# Mutating a nanobody against CutA

The target was the cation tolerance protein CutA from Actinomycetes. The nanobody's site covered the end of a helix, the loop following it, and neighboring strand and helix residues.

Target sequence: MTVHLVVTTATPDRKSGEQLAGSAVAARLAGTAQVVGPITSFFRHLGESGQGEEFNVTFKTTDARYAELEAHIIANHPWNKPEVTAVELVRGSADYLAWAEESTRRD

Starting nanobody (VHH): QVQLQESGGGLVQPGGSLTLSCAASGYTGGITLSGWFRQAPGKENEGVAAIETKIGITTYADSVKGRFTISRDNAKDTVYLRMNSLKPEDTAIYYCASKVPSDDPRTTDIYWGQGTQVTVSS

Predicted complex (target, then binder):
Amino acid sequence: MTVHLVVTTATPDRKSGEQLAGSAVAARLAGTAQVVGPITSFFRHLGESGQGEEFNVTFKTTDARYAELEAHIIANHPWNKPEVTAVELVRGSADYLAWAEESTRRD
Amino acid sequence: QVQLQESGGGLVQPGGSLTLSCAASGYTGGITLSGWFRQAPGKENEGVAAIETKIGITTYADSVKGRFTISRDNAKDTVYLRMNSLKPEDTAIYYCASKVPSDDPRTTDIYWGQGTQVTVSS
């Protein structure tokens, strides 16, 4: 049984988010990816509170490709230690899940 | 600190080939992405090709797809750009660049070489 994941990162601008989304899909590391934003992010940095405009990037993938997708996002990310987190899809329509599995299969 | 040194540039006729090399020294174990940029006279810096250290995924600018190939020799910490079917439009200074993580999570640390000239002319 294939485990399906939604993987999330955030980028400082739309262009870098779109570059990550597009390259991951082109490399078959994700079946689809979306860029959502702008969003306001709140965080602590060097002991102080901060905020900034960011863009969420989500990727639909499988656990078989997760390690490669993670490495790809980190390598191409504008930040040194970006968020890369995953949640499991516990259900989906059968046709979508079959398509997503095929779309992420290694060539 | 990472230091990058390009080599292999020169003068070549249209349709010819060159291979550029980028040798990395110093703290090279942290490099996650390596690539080539170019700058023609009066033009902005343009990304040409990149290769991921860990999984080897390569990317190319549309203008060079099918003609240029980036590769990496992990044992020598050296990145190559093989350039075939060269055109006058490829004339530029070519710069090697490498991304290295730092302690600051919200910055980008990119190291650059000094550049090597490629001239494509009759």

The structures and the verdict on each mutant came from computation rather than measurement. Numbering is sequential along each chain and follows no antibody scheme.

At the start, the nanobody's CDR1 and CDR2 lay mainly against the target helix spanning E68 to N76. CDR3 met the end of that helix and the H77 to K81 loop, and reached across to F43, H45 and E54. Each mutant was made from, and compared with, the best design so far, called the working design.

## R106H and D109Y

The CDR3 pair R106H and D109Y was predicted to weaken binding. Binder R106 had rested against target F43 and W79 and formed a salt bridge with E54, while binder D109 only grazed N80. The mutant could not be placed reliably and was dropped. Histidine is shorter than arginine and mostly neutral, so it may have lost the salt bridge, although the tyrosine could also have contributed.

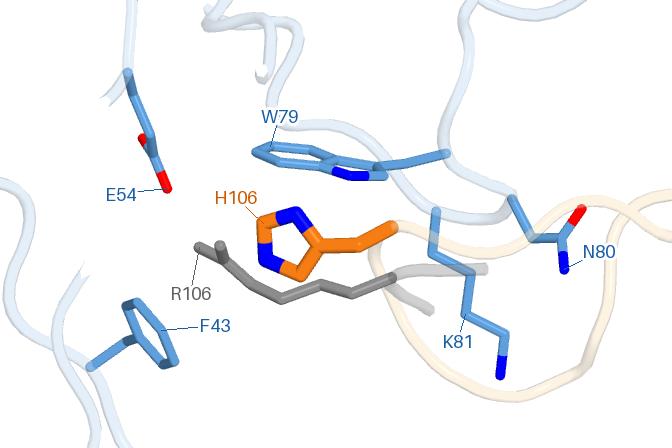
R106H overlaid on the earlier pose near target F43, E54 and W79, with the old side chain gray, the new one orange and target residues blue. Only one of the repeated predictions is pictured each time, with dashes for its possible hydrogen bonds; the text counts only contacts that most of the models share.

## E52Y

E52Y, in CDR2, was computed to be unfavorable. The glutamate had hydrogen-bonded to target H72 and N76 while lying against H72 and A75. No dependable binding geometry emerged for tyrosine, whose bulky ring probably could not reproduce that polar arrangement. E52 stayed.

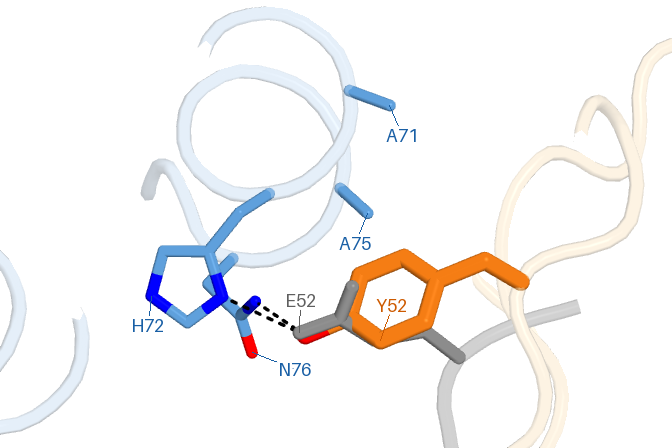
E52Y beside target A71, H72, A75 and N76.

## E52S and K99Y

Combining E52S with K99Y was predicted to be harmful. Binder K99 had donated hydrogen bonds to the backbone of target I74, A75 and H77. Lysine suits such a spot, since the end of a helix exposes carbonyl oxygens that attract a positive group. Tyrosine lacks that charge, and serine may have been too short to replace binder E52. The mutant's placement was uncertain, and neither mutation was kept.

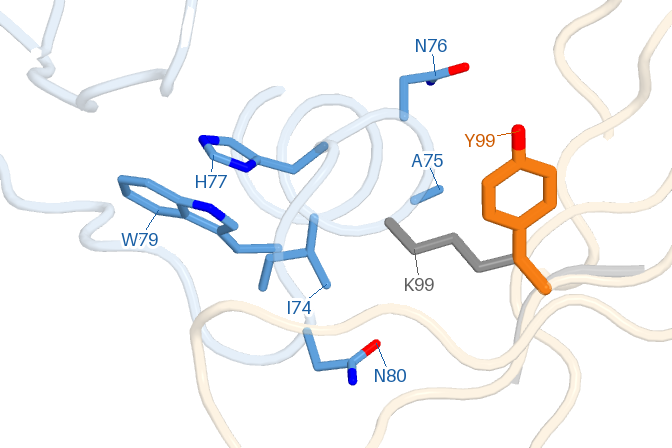
K99Y superimposed on the earlier pose near target I74, A75 and H77.

## T32I and K99F

The mutant carrying T32I and K99F was expected to be a weaker binder. Binder T32, in CDR1, had touched target A75, but the new contacts could not be established. A phenylalanine side chain cannot make the lysine's hydrogen bonds, which offered a plausible explanation without excluding an effect of T32I. The starting sequence remained the working design.

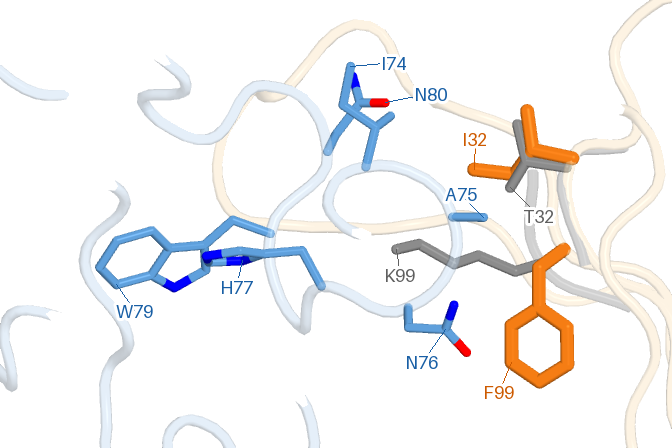
K99F and T32I around target I74, A75, N76 and H77.

## I57L and T107G

Together, I57L and T107G were predicted to strengthen binding, and the mutant became the working design. In CDR2, I57 had leaned on target L29, whereas L57 met A27 and H72. In CDR3, G107 gave up the threonine's side-chain hydrogen bond to target N80 but preserved the bonds made by its backbone. Elsewhere, binder L33 gained contact with target N76, and binder P105 lost contact with H45.

Leucine's different branching may have fitted better, or glycine may have let the loop settle more easily. Neither mutation was tested alone.

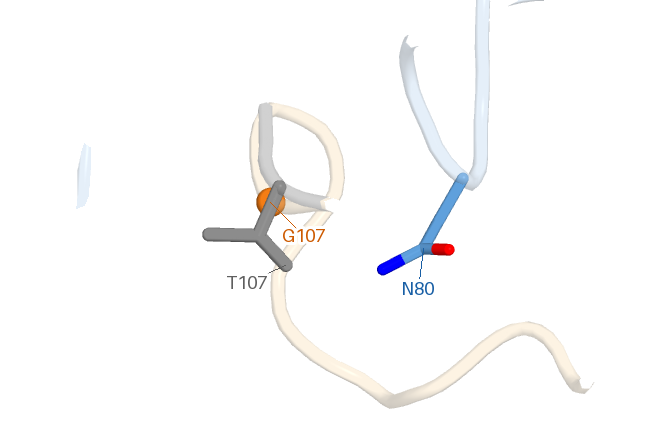
T107G next to target N80.

## P101S and G107S

P101S with G107S was predicted to be harmless but brought no gain, so neither was adopted. S107 kept the backbone hydrogen bonds to target N80, suggesting that a small side chain could fit there. S101 only brushed N80, where proline had sat against it. Binder L33 and L57 also lost contact with target N76 and H72, respectively.

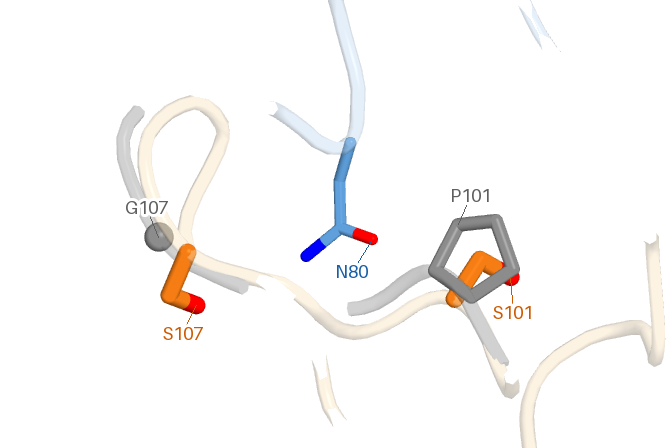
G107S and P101S with target N80.

## K99R and D104N

The pair K99R and D104N was computed to be unfavorable and was set aside. R99 still bonded to the backbone of target A75 and H77, but no longer to I74. N104 retained the aspartate's hydrogen bond to target H45 but lost its backbone bond to N80. Binder L33 parted from the helix, and binder S102 bonded to N80 through its backbone instead of its side chain. Even these conservative replacements seemed to disturb the fit, though their separate effects were unknown.

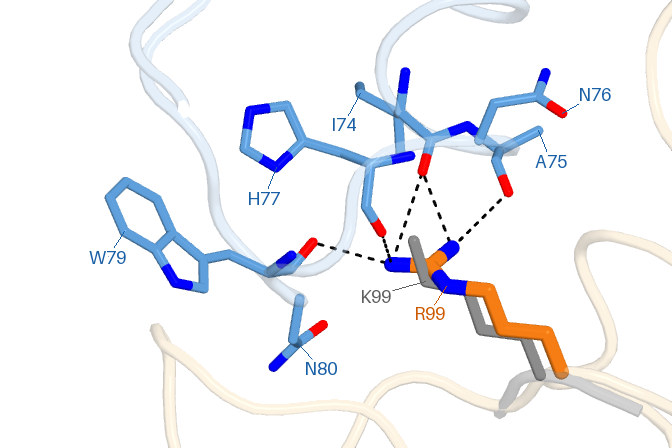
K99R facing target I74, A75 and H77.

## P101S

On its own, P101S was predicted to leave binding about the same. Contact between position 101 and target N80 again became marginal, and binder L33 left target N76. The proline's packing therefore appeared dispensable, but with nothing gained, P101 stayed.

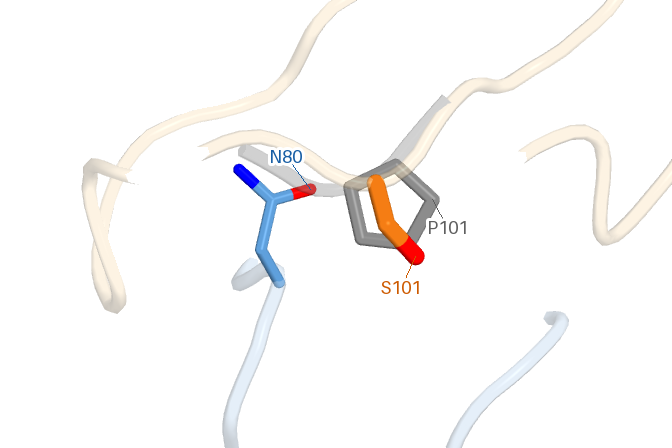
P101S alongside target N80.

## D104L

D104L was predicted to weaken binding greatly and was rejected. The aspartate had hydrogen-bonded to target H45 through its side chain and to N80 through its backbone. The mutant had no trustworthy docked position. Leucine is branched like aspartate but nonpolar, so this part of CDR3 probably needed a polar or charged group.

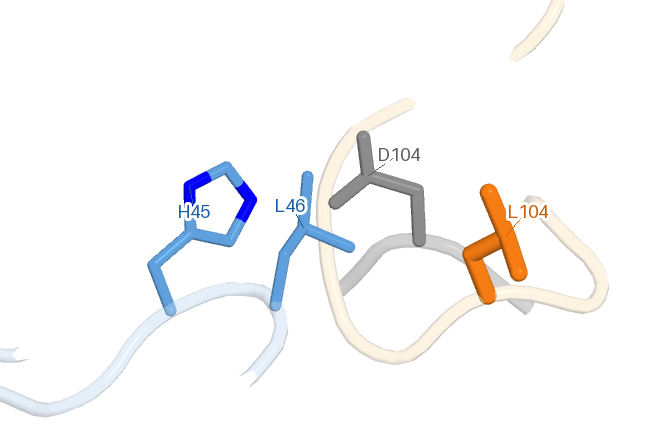
D104L placed on the earlier pose near target H45 and L46.

## T32L

T32L was predicted to be helpful and joined the working design. Like threonine, leucine lay against target A75, and its larger nonpolar surface may have covered the alanine's methyl group better. The effect could also have been indirect: binder S102 gained a backbone hydrogen bond to target N80, and binder T108 came to rest on N80. Meanwhile, binder L33 lost contact with A75 and N76, and binder K99 lost its bond to I74.

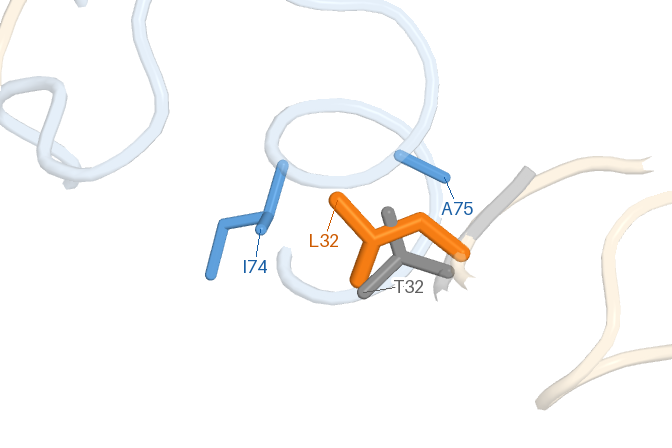
T32L near target I74 and A75.

## T108V

The T108V mutant was expected to be a weaker binder and was not retained. Valine has threonine's shape, with a methyl replacing the hydroxyl. T108 had sat against target N80, whereas V108 only skimmed P78 and N80. Binder P101 also lost contact with N80. Looser packing along this loop may have outweighed the restored bond between binder K99 and target I74.

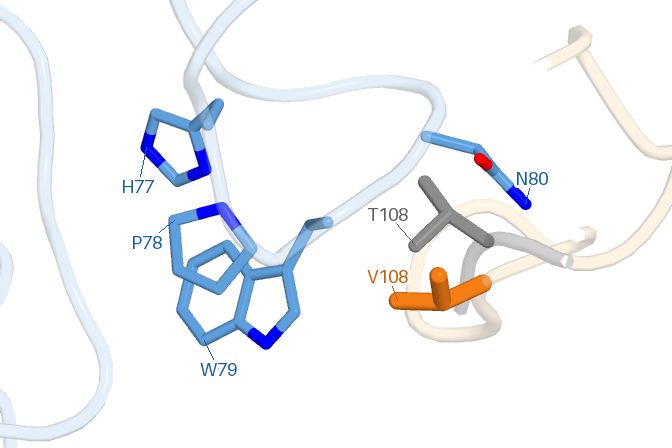
T108V beside target H77, P78, W79 and N80.

## L57F and G107D

L57F with G107D was computed to be strongly unfavorable and was discarded. The contacts did not explain why: F57 still met target A27 and H72, and the D107 backbone still bonded to N80. Crowding by the ring or a poorly accommodated charge remained possibilities.

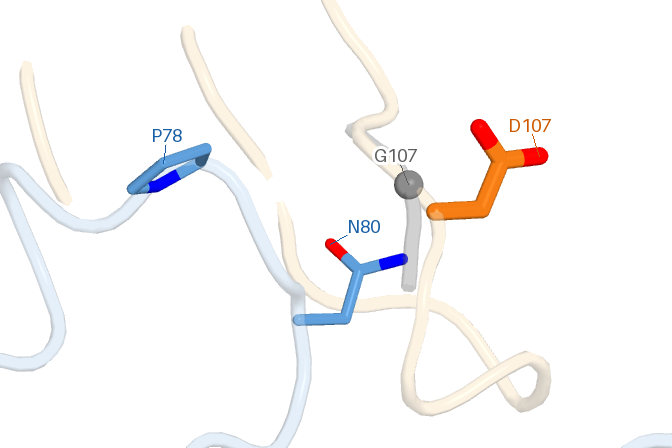
G107D near target P78 and N80.

## K99Y

K99Y alone was predicted to be very harmful, so lysine remained. In the working design it had bonded to the backbone of target A75 and H77, while the tyrosine mutant gave no credible complex. With no accompanying mutation, this result supported the idea that the helix end preferred a slender, positive side chain to an aromatic ring.

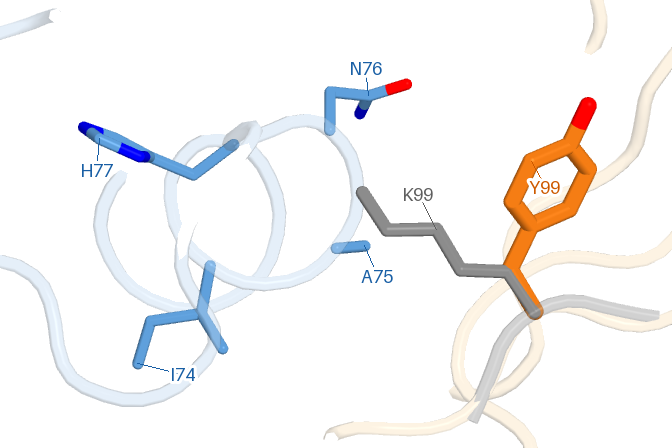
K99Y overlaid on the earlier pose at target I74, A75, N76 and H77.

## P101Q

The P101Q mutant was expected to be a much weaker binder and was dropped. Proline had contacted target N80, and the glutamine's contacts could not be determined. Since serine had been tolerated in an earlier working design, glutamine's length was a likelier cause than the loss of proline itself.

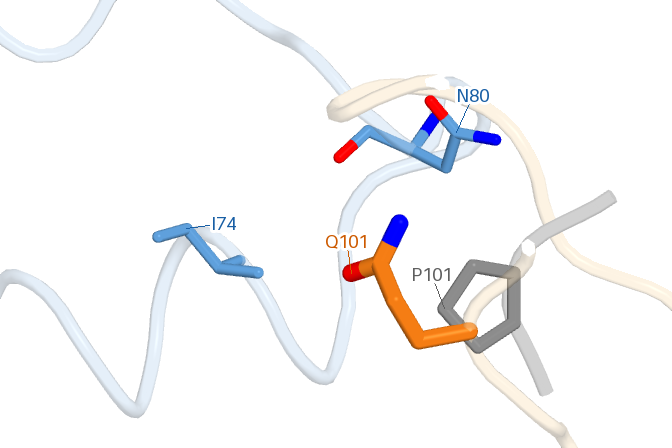
P101Q superimposed on the earlier pose near target I74 and N80.

## E52W and D104L

E52W combined with D104L was predicted to weaken binding sharply, and neither was kept. Binder E52 had bonded to target H72 and N76, and the binder's D104 backbone to N80. How the mutant would sit was unclear. D104L had already been very unfavorable alone, so the tryptophan's share could not be judged.

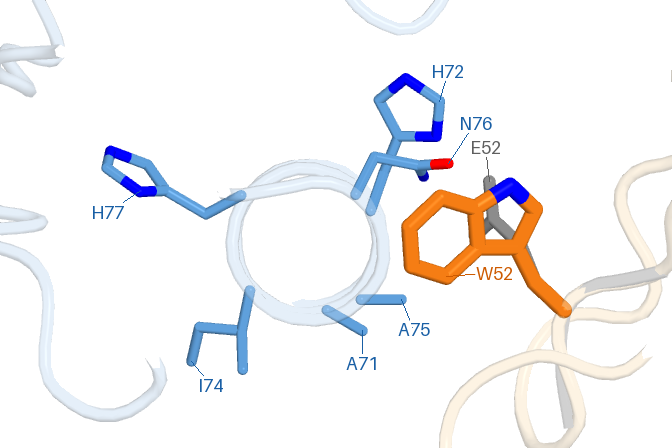
E52W placed on the earlier pose beside target H72, A75 and N76.

## S102G and T108V

S102G with T108V was computed to be favorable, and both entered the working design. G102 lost the serine's backbone hydrogen bond to target N80 and only grazed N80 and K81. V108 settled against target P78, whereas threonine had touched N80. Binder K99 regained its bond to I74 and made contact with A75, binder D109 added a backbone bond to N80, and binder P101 lost contact with N80.

T108V alone had been unfavorable in the same working design, so adding S102G made the difference, perhaps by letting CDR3 flex. Whether glycine would have helped without valine was not tested.

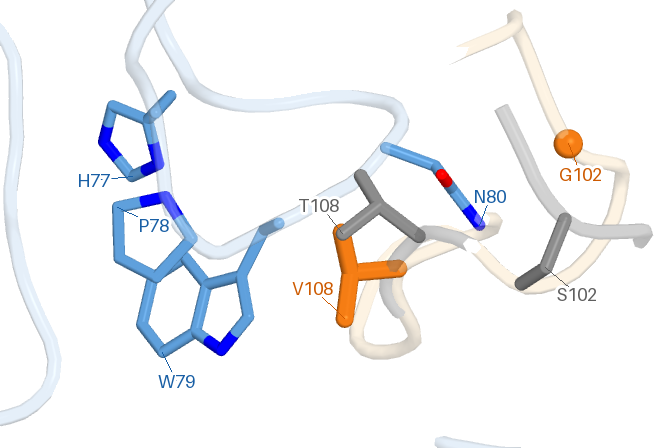
T108V and S102G around target H77, P78, W79 and N80.

## G29D

G29D, in CDR1, was predicted to be harmless, with no benefit to carry forward. Neither glycine nor aspartate made a lasting contact with CutA, which probably explained the indifference. Binder L32 gained contact with target I74 without changing the outcome.

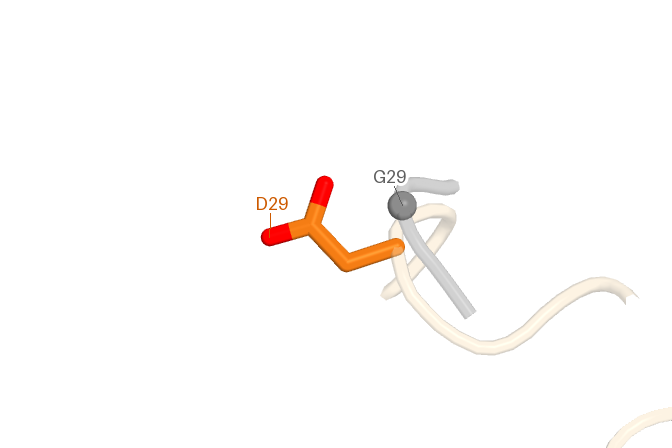
G29D, with no target residue close enough to be drawn.

## L33I and T53V

The pair L33I and T53V was predicted to be very harmful and was rejected. Binder L33 had rested on target A75, while T53 had no consistent target contact. The mutant could not be positioned with confidence, leaving the cause open. Either mutation might have altered the shape of the loops facing the helix.

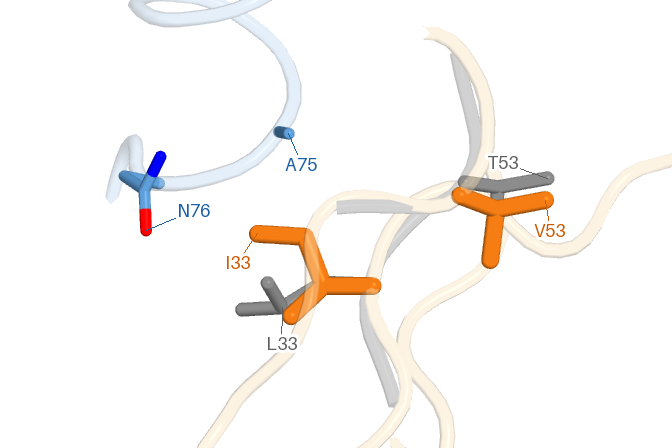
L33I and T53V overlaid on the earlier pose near target A75 and N76.

## The final design

The best design overall carried T32L, I57L, S102G, T107G and T108V. It was expected to be a much stronger binder than the starting nanobody, and its interface was modelled with moderate confidence.

Final sequence: QVQLQESGGGLVQPGGSLTLSCAASGYTGGILLSGWFRQAPGKENEGVAAIETKIGLTTYADSVKGRFTISRDNAKDTVYLRMNSLKPEDTAIYYCASKVPGDDPRGVDIYWGQGTQVTVSS

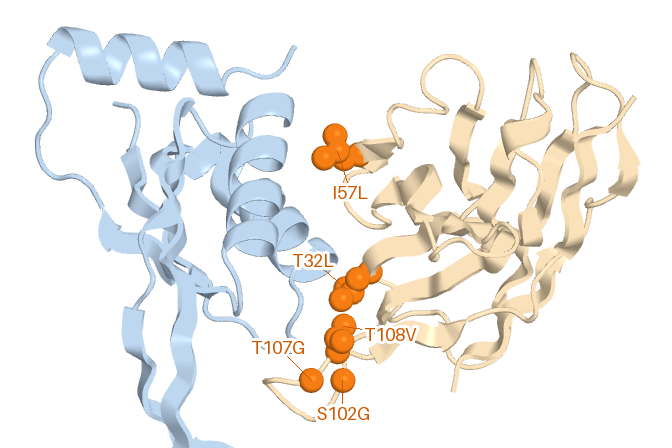
The whole final complex, with CutA pale blue, the nanobody pale orange and side chains that differ from the start as orange spheres.

## What CutA wanted from a binder

Along the target helix, the predictions favored polar anchors surrounded by aliphatic packing. Binder E52 bonded to target H72 and N76, and binder K99 to the backbone at the helix end. Binder leucines 32 and 33 covered target A75, while binder K54, I55 and L57 met target A71, E68 and A27, respectively.

At the target loop, the favored CDR3 held N80 largely through the backbone of binder D104, P105, G107 and D109. The D104 side chain bonded to target H45, and binder R106 paired with target E54 beside F43, H45 and W79. The predictions favored glycine at 102 together with valine at 108, and glycine at 107 together with leucine at 57. Proline or serine suited 101.

The predictions argued against tyrosine at 52 or 99, leucine at 104, glutamine at 101, and valine at 108 without glycine at 102. R106H, K99R, L57F, G107D and L33I also called for caution, although each was unfavorable only as part of a pair and never tested alone.